# Tuning a helical minibinder against a Limnohabitans HDOD domain protein

The target was an HDOD domain-containing protein from an unclassified Limnohabitans, possibly a single domain of it: MQKLYNNGEFDEPYVENSFSTNLKLISTDISNQAISSLIQEEIPYWNFVRLLILRSLRYALITGRLDPKESGLIDLACRSIGIERAGQCLRAHGVKILISNFSRILSEFEENSPKRPVIPDYLQKNLQFFTDHLNLSETEADLFSFCILIQSEPILSRSLELMGEMNCTHVPRVLANLLNLPVVEVEIAFLPKNKLHQFSLVKLNLNGVSDISTCFKLIHQDFGQQMCMRQESPLEIILHLMGE

The starting design was a 72-residue minibinder: MESSKELKEKILRKIKRYAKRIEYLMKNGKAKKPFRKIANIIKENKGKLTDEDYSELQRELLKIMLHYAFKR

Backbone model:
Amino acid sequence: MQKLYNNGEFDEPYVENSFSTNLKLISTDISNQAISSLIQEEIPYWNFVRLLILRSLRYALITGRLDPKESGLIDLACRSIGIERAGQCLRAHGVKILISNFSRILSEFEENSPKRPVIPDYLQKNLQFFTDHLNLSETEADLFSFCILIQSEPILSRSLELMGEMNCTHVPRVLANLLNLPVVEVEIAFLPKNKLHQFSLVKLNLNGVSDISTCFKLIHQDFGQQMCMRQESPLEIILHLMGE
Amino acid sequence: MESSKELKEKILRKIKRYAKRIEYLMKNGKAKKPFRKIANIIKENKGKLTDEDYSELQRELLKIMLHYAFKR
């Protein structure tokens, strides 16, 4: 039975106690960081990105996909959400201690996060243009924006690598859980006749075993960059991406 | 003075005419320039168009550009 973390943390003299002390510090630090991040309205976009990183880490922990050999990437992803020494914890004490702490931290973070994602006004404007003119569903627009975030936020893309490779036919379910979207609507969006594919916004590859970003990505490598820029007209985005 | 509807239909015909010739233009690497010209015409005529007509022109141009931009 794992005990919930607490604020006591002064058992550092022992190697084993040092690791336990580090876990307590990690839990305390992320709780403080999460509350501070939620109050800082000027960067609510980063709170949404951090929530996705935290969910990807939990997925990797729960499914047993975190490899101690990847401790550098684990530390990088964890530091982006205010957790230090996670890789050291994994190597020294194993995954069960991390799962217990991460599940509690995720619950606290979701409770203190904005109920809806906030994205920069220029991205929202560009996304709304495509949504309105192509008549995208709410789920389709959210999936499109996720692909944009993967291209535009390297720390998110790197953190998703921790989720590992999976049978690409499982990707819709994993994405639905990651994005908190209705599973059936995401499965429909992965059908070949869906507007995301018919209008050439995304490329889908459901064959074989791969990571999420290979199975489901923007059609063009510069699409995300253009969507994240202020545009005089959102049509300029497509004009830039056209050949020459 | 043209009505908004008449101006919209004039621009729509230009969009559709260009779309019919896209294969030839794509082969010569010239599809972007005519689409940019049409996008500028729509922008320059925004003040003469109702919001609905302006939006319809943007939608039709967007759909056609997406159809050709990433197909080979």
């Amino acid at each position: 039975m794992q005990k919930l973390y607490n604020n006591g943390e002064f058992d550092e003299p022992y190697v084993e106690n040092s690791f336990s002390t580090n876990l307590k510090l990690i839990s305390t630090d992320i709780s403080n960081q999460a509350i501070s991040s939620l109050i800082q309205e000027e960067i609510p976009y980063w709170n949404f990105v951090r929530l996705l990183i935290l969910r990807s880490l939990r997925y990797a922990l729960i499914t047993g996909r975190l490899d101690p050999k990847e401790s550098g990437l684990i530390d990088l992803a964890c530091r982006s959400i205010g957790i230090e020494r996670a890789g050291q914890c994994l190597r020294a004490h194993g995954v069960k201690i991390l799962i217990s702490n991460f599940s509690r931290i995720l619950s606290e973070f979701e409770e203190n996060s904005p109920k809806r994602p906030v994205i920069p006004d220029y991205l929202q404007k560009n996304l709304q243009f495509f949504t309105d003119h192509l008549n995208l569903s709410e789920t389709e627009a959210d999936l499109f924006s996720f692909c944009i975030l993967i291209q535009s936020e390297p720390i998110l893309s790197r953190s998703l690598e921790l989720m590992g490779e999976m049978n690409c036919t499982h990707v819709p379910r994993v994405l639905a859980n990651l994005l908190n979207l209705p599973v059936v609507e995401v499965e429909i969006a992965f059908l070949p006749k869906n507007k995301l594919h018919q209008f050439s916004l995304v490329k889908l590859n459901l064959n074989g075993v791969s990571d999420i970003s290979t199975c489901f990505k923007l059609i063009h490598q510069d699409f995300g960059q253009q969507m994240c820029m202020r545009q005089e007209s959102p049509l300029e985005i497509i004009l830039h991406l056209m050949g020459e | 003075m043209e009505s908004s509807k008449e101006l919209k239909e004039k621009i729509l015909r230009k969009i559709k005419r260009y779309a019919k010739r896209i294969e030839y233009l794509m082969k010569n690497g010239k599809a972007k320039k005519p689409f940019r010209k049409i996008a500028n015409i729509i922008k320059e005529n925004k003040g003469k168009l109702t919001d609905e007509d302006y939006s319809e022109l943007q939608r039709e141009l967007l759909k056609i550009m997406l159809h050709y931009a990433f197909k080979r």

The site on the target was largely hydrophobic. One helical stretch supplied Phe129, Phe130, His133 and Leu134, and another supplied Leu235, Ile238, Leu239, Leu241 and Met242. Phe199, Ser200, Leu201, Ile219 and His220 continued the surface, while Glu232 and Glu236 added negative charge.

The binder laid its third helix across this site through Gln58, Arg59, Leu62, Lys63, Met65 and Leu66, with Ala69 and Phe70 following in the tail. Its second helix contributed Phe35, Arg36 and Lys43.

All structures and binding effects described here are model predictions, and none is an experimental measurement. Each variant was built on the best design so far, called the parent, and compared with it.

## Lys14Leu

Replacing Lys14 with leucine left predicted binding essentially unchanged. This position lay in the binder's first helix, and neither side chain made lasting contact with the target. A hydrogen bond appeared elsewhere, between the binder's Ser55 and the target's His133, but brought no clear benefit. The starting design remained the parent.

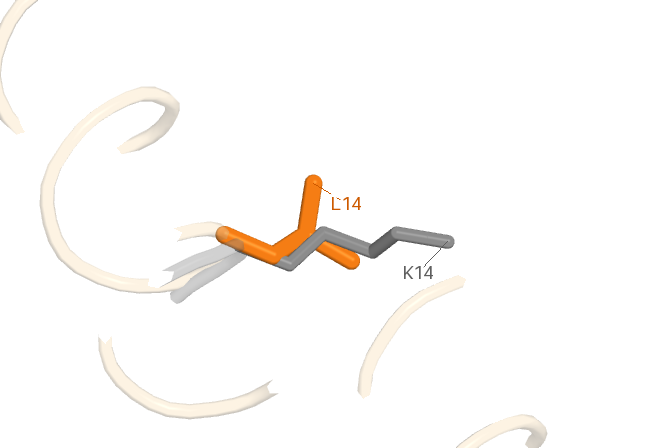
Lys14Leu, with no target residue near enough to draw; in the close-ups, the old side chain is gray, the new one orange and target residues blue. Throughout, dashed lines are the polar contacts of just the one model drawn; some don't hold up in repeat predictions, and the text doesn't count them.

## Lys63Met, Met65Tyr, Leu66Ile and Ala69Ile

With these four changes in the third helix and tail, predicted affinity fell sharply. Leu66 had nestled among the target's Leu134, Phe199, Leu201 and Ile238, whereas isoleucine reached only Phe199. Isoleucine branches closer to the backbone, so it may have been the wrong shape despite being just as hydrophobic.

Tyr65 traded the target's Leu239 for Leu241, while Met63 and Ile69 kept their predecessors' partners. The binder's Leu62 and Phe70 also lost some packing. No single change could be blamed, and the set was discarded.

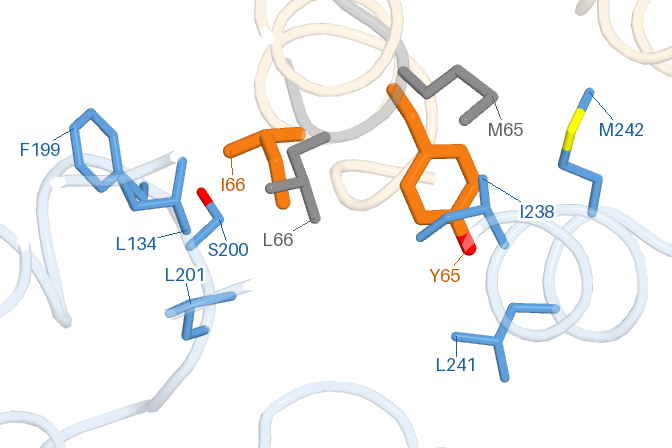
Met65Tyr and Leu66Ile beside the target's Leu134, Phe199, Leu201, Ile238, Leu241 and Met242.

## Leu62Lys

Predicted binding was greatly reduced by Leu62Lys alone. In the parent, this third-helix leucine sat against the target's Phe129, Phe130, Leu134 and Leu235, bridging the two helical stretches. With lysine, the model could no longer place the binder reliably. The likely reason was the cost of moving a charged group out of water and into an oily pocket. Leucine stayed.

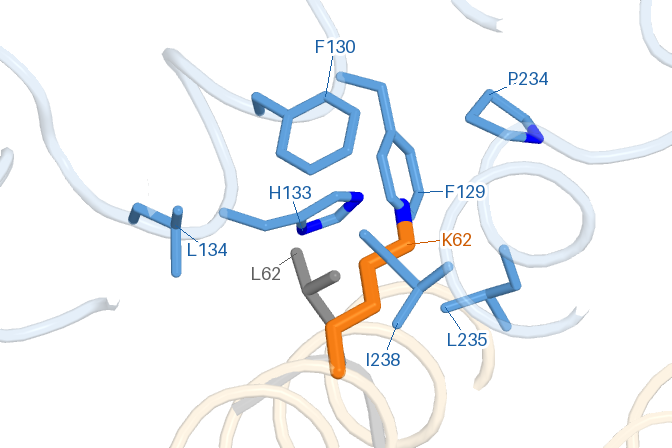
Leu62Lys laid onto the earlier design's pose, with target residues including Phe129, Phe130, Leu134 and Leu235.

## Lys30Asn, Phe35Lys, Lys43Arg and Leu62Lys

This variant came out far behind in the prediction. In the parent, Lys30 had sat in a loop without a regular partner, Phe35 had rested on the target's Met242, and Lys43 had formed a salt bridge with the target's Glu232. The variant had no dependable bound arrangement from which to read new contacts. Since Leu62Lys had done the same by itself, the result said little about the other three changes, and none was kept.

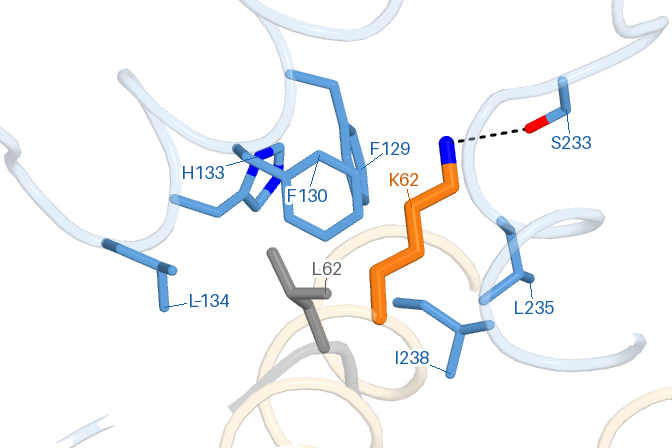
Leu62Lys among target residues including Phe129, Phe130, His133, Leu134 and Leu235.

## Lys32Arg, Ala39Pro, Lys43Arg and Ala69His

Predicted affinity was much lower for this combination. Lys32, in a binder loop, had hydrogen-bonded to the backbone of the target's Leu239, and arginine found no stable replacement. Arg43 paired with the target's Glu236 instead of Glu232, while the binder's Arg36 lost its hold on both Glu236 and Leu239.

Pro39 did pack against Leu239, but proline lacks the backbone NH that a helix needs and may have distorted the second helix. His69 stayed on the target's Met242. These effects could not be separated, and the parent was retained.

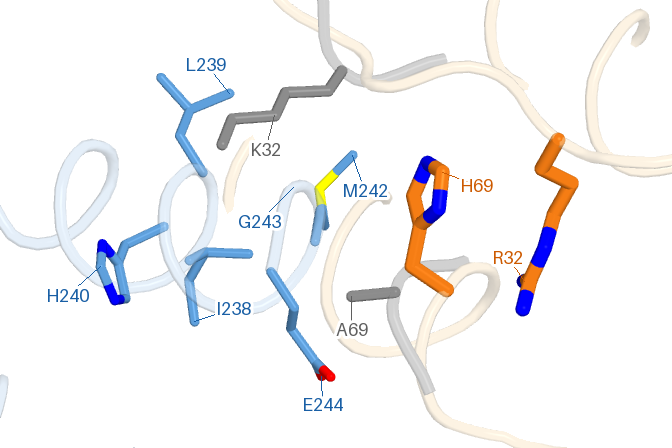
Ala69His and Lys32Arg near the target's Ile238, Leu239, His240, Met242, Gly243 and Glu244.

## Lys30Val, Ser55Ala, Leu61Phe and Lys63Arg

Together, these changes caused a large drop in predicted affinity. The contacts did not explain it. Position 30 in the loop still had no regular partner. In the third helix, Ala55 grazed the target's His133 as serine had, Arg63 stayed on Phe199, and Phe61 packed against Leu235, which leucine had only brushed. Extra contact was evidently no guarantee of a better prediction, and the variant was set aside.

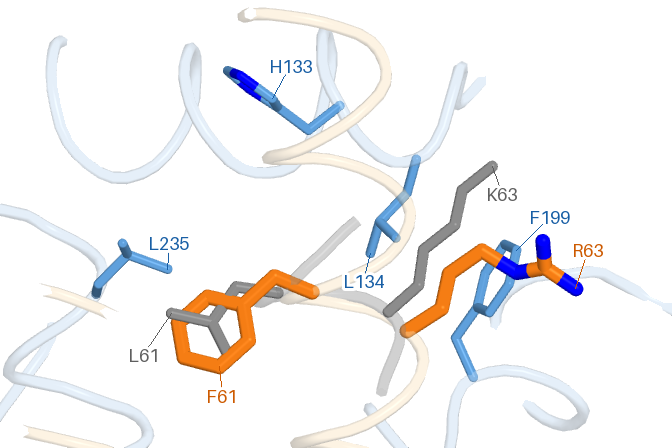
Lys63Arg and Leu61Phe with the target's His133, Leu134, Phe199 and Leu235.

## Lys63Phe

Phenylalanine at position 63 left predicted affinity about level. The lysine had leaned on the target's Phe199, and the ring touched both Phe199 and Leu134. The hydrogen bond from the binder's Ser55 to the target's His133 also reappeared. Since a charged chain and an aromatic ring fared alike, this spot seemed more forgiving than neighbouring position 62. The parent did not change.

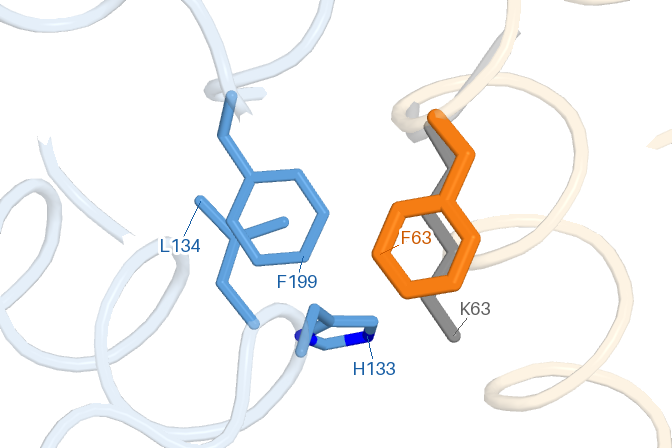
Lys63Phe next to the target's His133, Leu134 and Phe199.

## Ala31Asn

Predicted binding was improved by Ala31Asn, in the loop before the second helix. Alanine had only skimmed the target's Met242, and asparagine made no persistent contact of its own. The differences lay with its neighbours: the binder's Lys32 released the backbone of Leu239, Lys33 and Phe35 settled against the target's terminal Glu244, and Phe35 made a backbone hydrogen bond to it.

Asparagine readily adopts turn conformations, so it may have reshaped the loop to receive the end of the target chain. This variant became the parent.

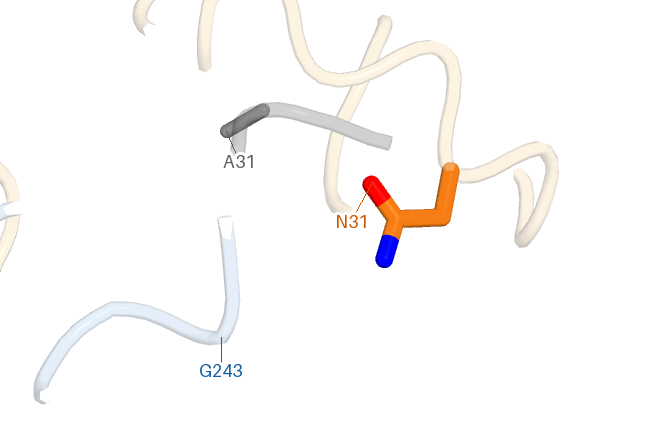
Ala31Asn near the target's Gly243, with the old binder laid onto the new pose.

## Leu66Ala

Trimming Leu66 to alanine sent predicted affinity steeply down. From the third helix, leucine had reached the target's Leu134, Phe199, Leu201 and Ile238, while alanine made only glancing contact with Phe199 and Ile238. The binder's Lys63 also lost Leu134, and new packing of Phe70 on Ile238 did not compensate. The small side chain probably left a hydrophobic hollow unfilled, in keeping with the reduced packing of isoleucine earlier. Leucine was retained.

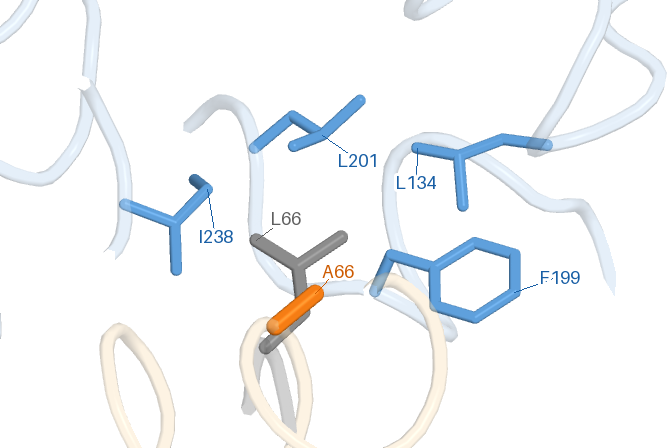
Leu66Ala among the target's Leu134, Phe199, Leu201 and Ile238.

## Phe35Tyr, Arg36Tyr, Gln58Leu and Ala69Tyr

These four changes put the variant a long way behind in the prediction. In the parent's second helix, Arg36 had made a salt bridge to the target's Glu236 and hydrogen bonds to Glu244. Tyr36 gave these up, though it still packed on Leu239 and hydrogen-bonded to its backbone. The binder's Tyr35 and Lys33 lost Glu244 as well.

Leu58 kept glutamine's partners, and Tyr69 added a hydrogen bond to the backbone of the target's Met242. Losing the grip on the acidic residues was a plausible cause, although no change was isolated. None was carried forward.

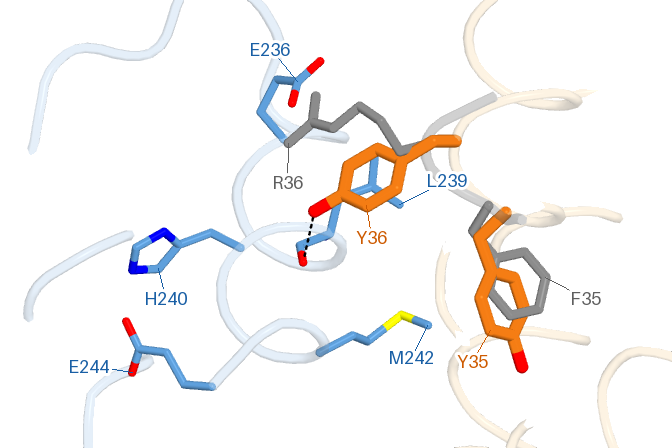
Arg36Tyr and Phe35Tyr with the target's Glu236, Leu239, His240, Met242 and Glu244.

## Ala39His, Lys43Met, Gln58Glu and Lys63Tyr

Predicted affinity rose with this set. In the second helix, Ala39 had scarcely reached the target's Leu239, whereas histidine packed against Leu235, Glu236 and Leu239. Met43 exchanged the salt bridge to Glu232 for packing on Glu232 and Ser233.

In the third helix, Glu58 kept the target's Phe129 and Leu235 and added a hydrogen bond to His133. Tyr63 stayed on Leu134 and Phe199 and hydrogen-bonded to the backbone of His133, which the phenylalanine side chain tried earlier, lacking a hydroxyl, could not do. Elsewhere, the binder's Leu61 gained Leu235 and Leu66 lost Leu201.

Broader packing and polar anchoring around His133 may both have helped, but the credit belonged to the group. All four changes entered the new parent.

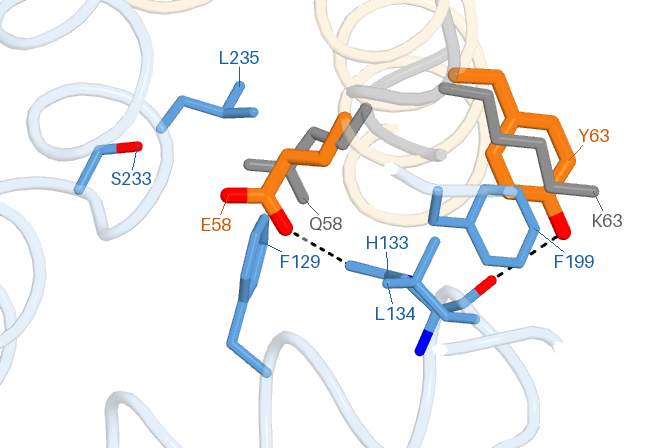
Gln58Glu and Lys63Tyr with the target's Phe129, His133, Leu134, Phe199, Ser233 and Leu235.

## Lys33Ser, Phe35Tyr, Glu58Ala and Leu62Lys

This combination reduced predicted binding severely, and the model settled on no trustworthy complex. The parent's Lys33 and Phe35 had held the target's Glu244, and Glu58 had hydrogen-bonded to His133, an interaction that alanine's side chain cannot make. Lysine in the hydrophobic pocket at position 62 was again the leading suspect, given its earlier effect alone. The variant was dropped.

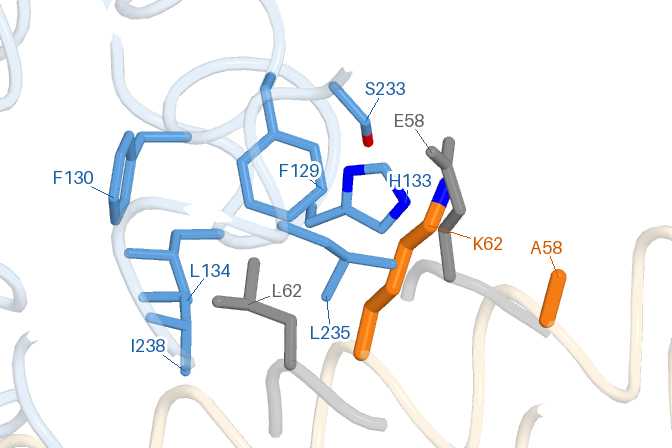
Leu62Lys and Glu58Ala beside target residues including Phe129, Phe130, His133, Leu134 and Leu235.

## Phe35Trp, Leu62Gln, Tyr63Phe and Leu66Met

Predicted affinity was far lower with these changes, and the binder's placement was too uncertain to assign contacts. Glutamine is uncharged but polar, so its appearance at position 62 suggested that the target's Phe129, Phe130, Leu134 and Leu235 might disfavor polarity in general. That remained tentative, because the variant also enlarged the ring that had rested on Met242, removed the hydroxyl of Tyr63 and replaced the well-packed Leu66. The parent stood.

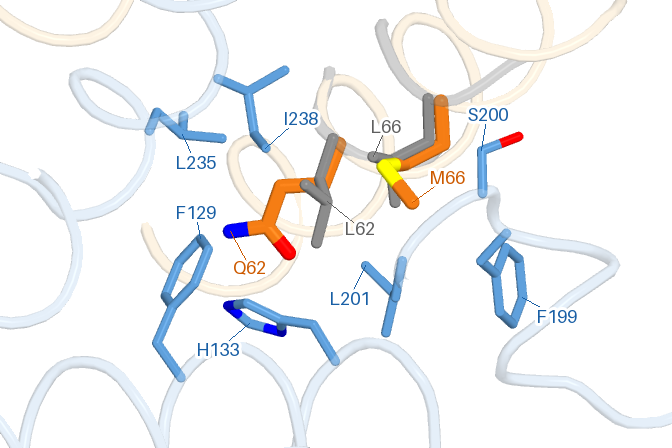
Leu62Gln and Leu66Met laid onto the earlier design's pose, with target residues including Phe129, Phe199, Leu201, Leu235 and Ile238.

## Lys14Leu on the updated parent

Tried in this new background, Lys14Leu left predicted binding much as it was. Once more, neither side chain at this first-helix position engaged the target, which probably explained the indifference. Lysine was kept.

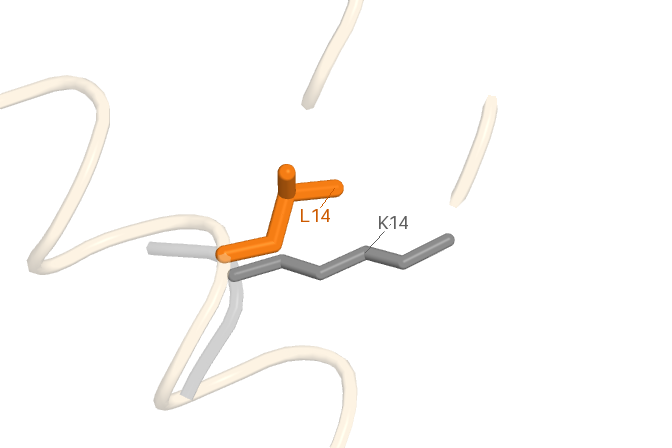
Lys14Leu, with no target residue close enough to be shown.

## Phe70Pro

Predicted affinity held roughly steady with Phe70Pro. In the binder's tail, phenylalanine had covered the target's Ser200, Ile219, His220 and Leu241, while proline packed on Met242 instead. The binder's Lys71 picked up Ser200 and Arg36 gained packing on Glu244, but Met43 and Leu61 lost theirs.

Either the new contacts offset the losses or the ring had contributed less than its many neighbours suggested. A loop also accommodates proline more easily than a helix does. The change was not adopted.

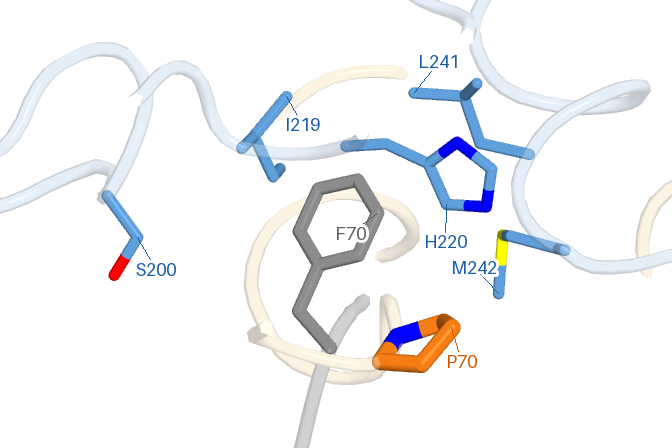
Phe70Pro with the target's Ser200, Ile219, His220, Leu241 and Met242.

## The final design

The best design combined Ala31Asn with Ala39His, Lys43Met, Gln58Glu and Lys63Tyr. It came out ahead of the starting design in the prediction, with a confidently modelled interface.

Its sequence was: MESSKELKEKILRKIKRYAKRIEYLMKNGKNKKPFRKIHNIIMENKGKLTDEDYSELERELLYIMLHYAFKR

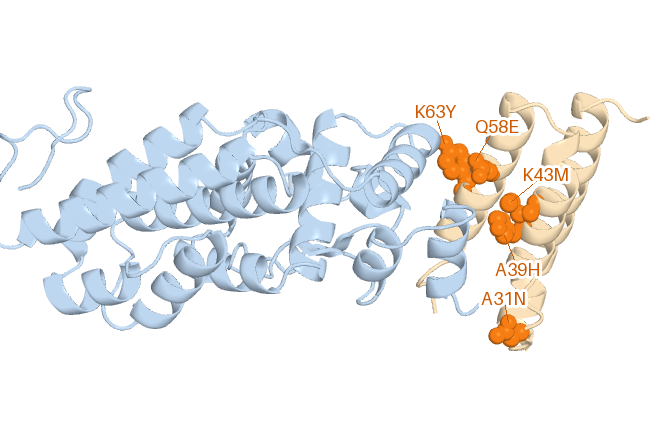
The final complex, with the target in pale blue, the binder in pale orange and side chains that differ from the start as orange spheres.

## What this target wants from a binder

Above all, the predictions favored a hydrophobic core on the binder's third helix. Leu62 filled the pocket formed by the target's Phe129, Phe130, Leu134 and Leu235, and Leu66 lay against Leu134, Phe199 and Ile238. The binder's Met65 and Phe35 extended this surface over the target's Met242, though neither was tested alone.

Around the core, they favored side chains that combined packing with polar contacts. Glu58 and Tyr63 hydrogen-bonded to the target's His133, in a set that also placed histidine at 39 and methionine at 43. Arg36 paired with the target's Glu236, and asparagine at 31 appeared to help nearby binder residues engage Glu244. Positions 14 and 70 tolerated the replacements tried.

The clearest things to avoid were lysine at 62 and a side chain as small as alanine at 66. Evidence from combined changes also argued, less firmly, against glutamine at 62, isoleucine at 66, proline within the second helix and the loss of Arg36.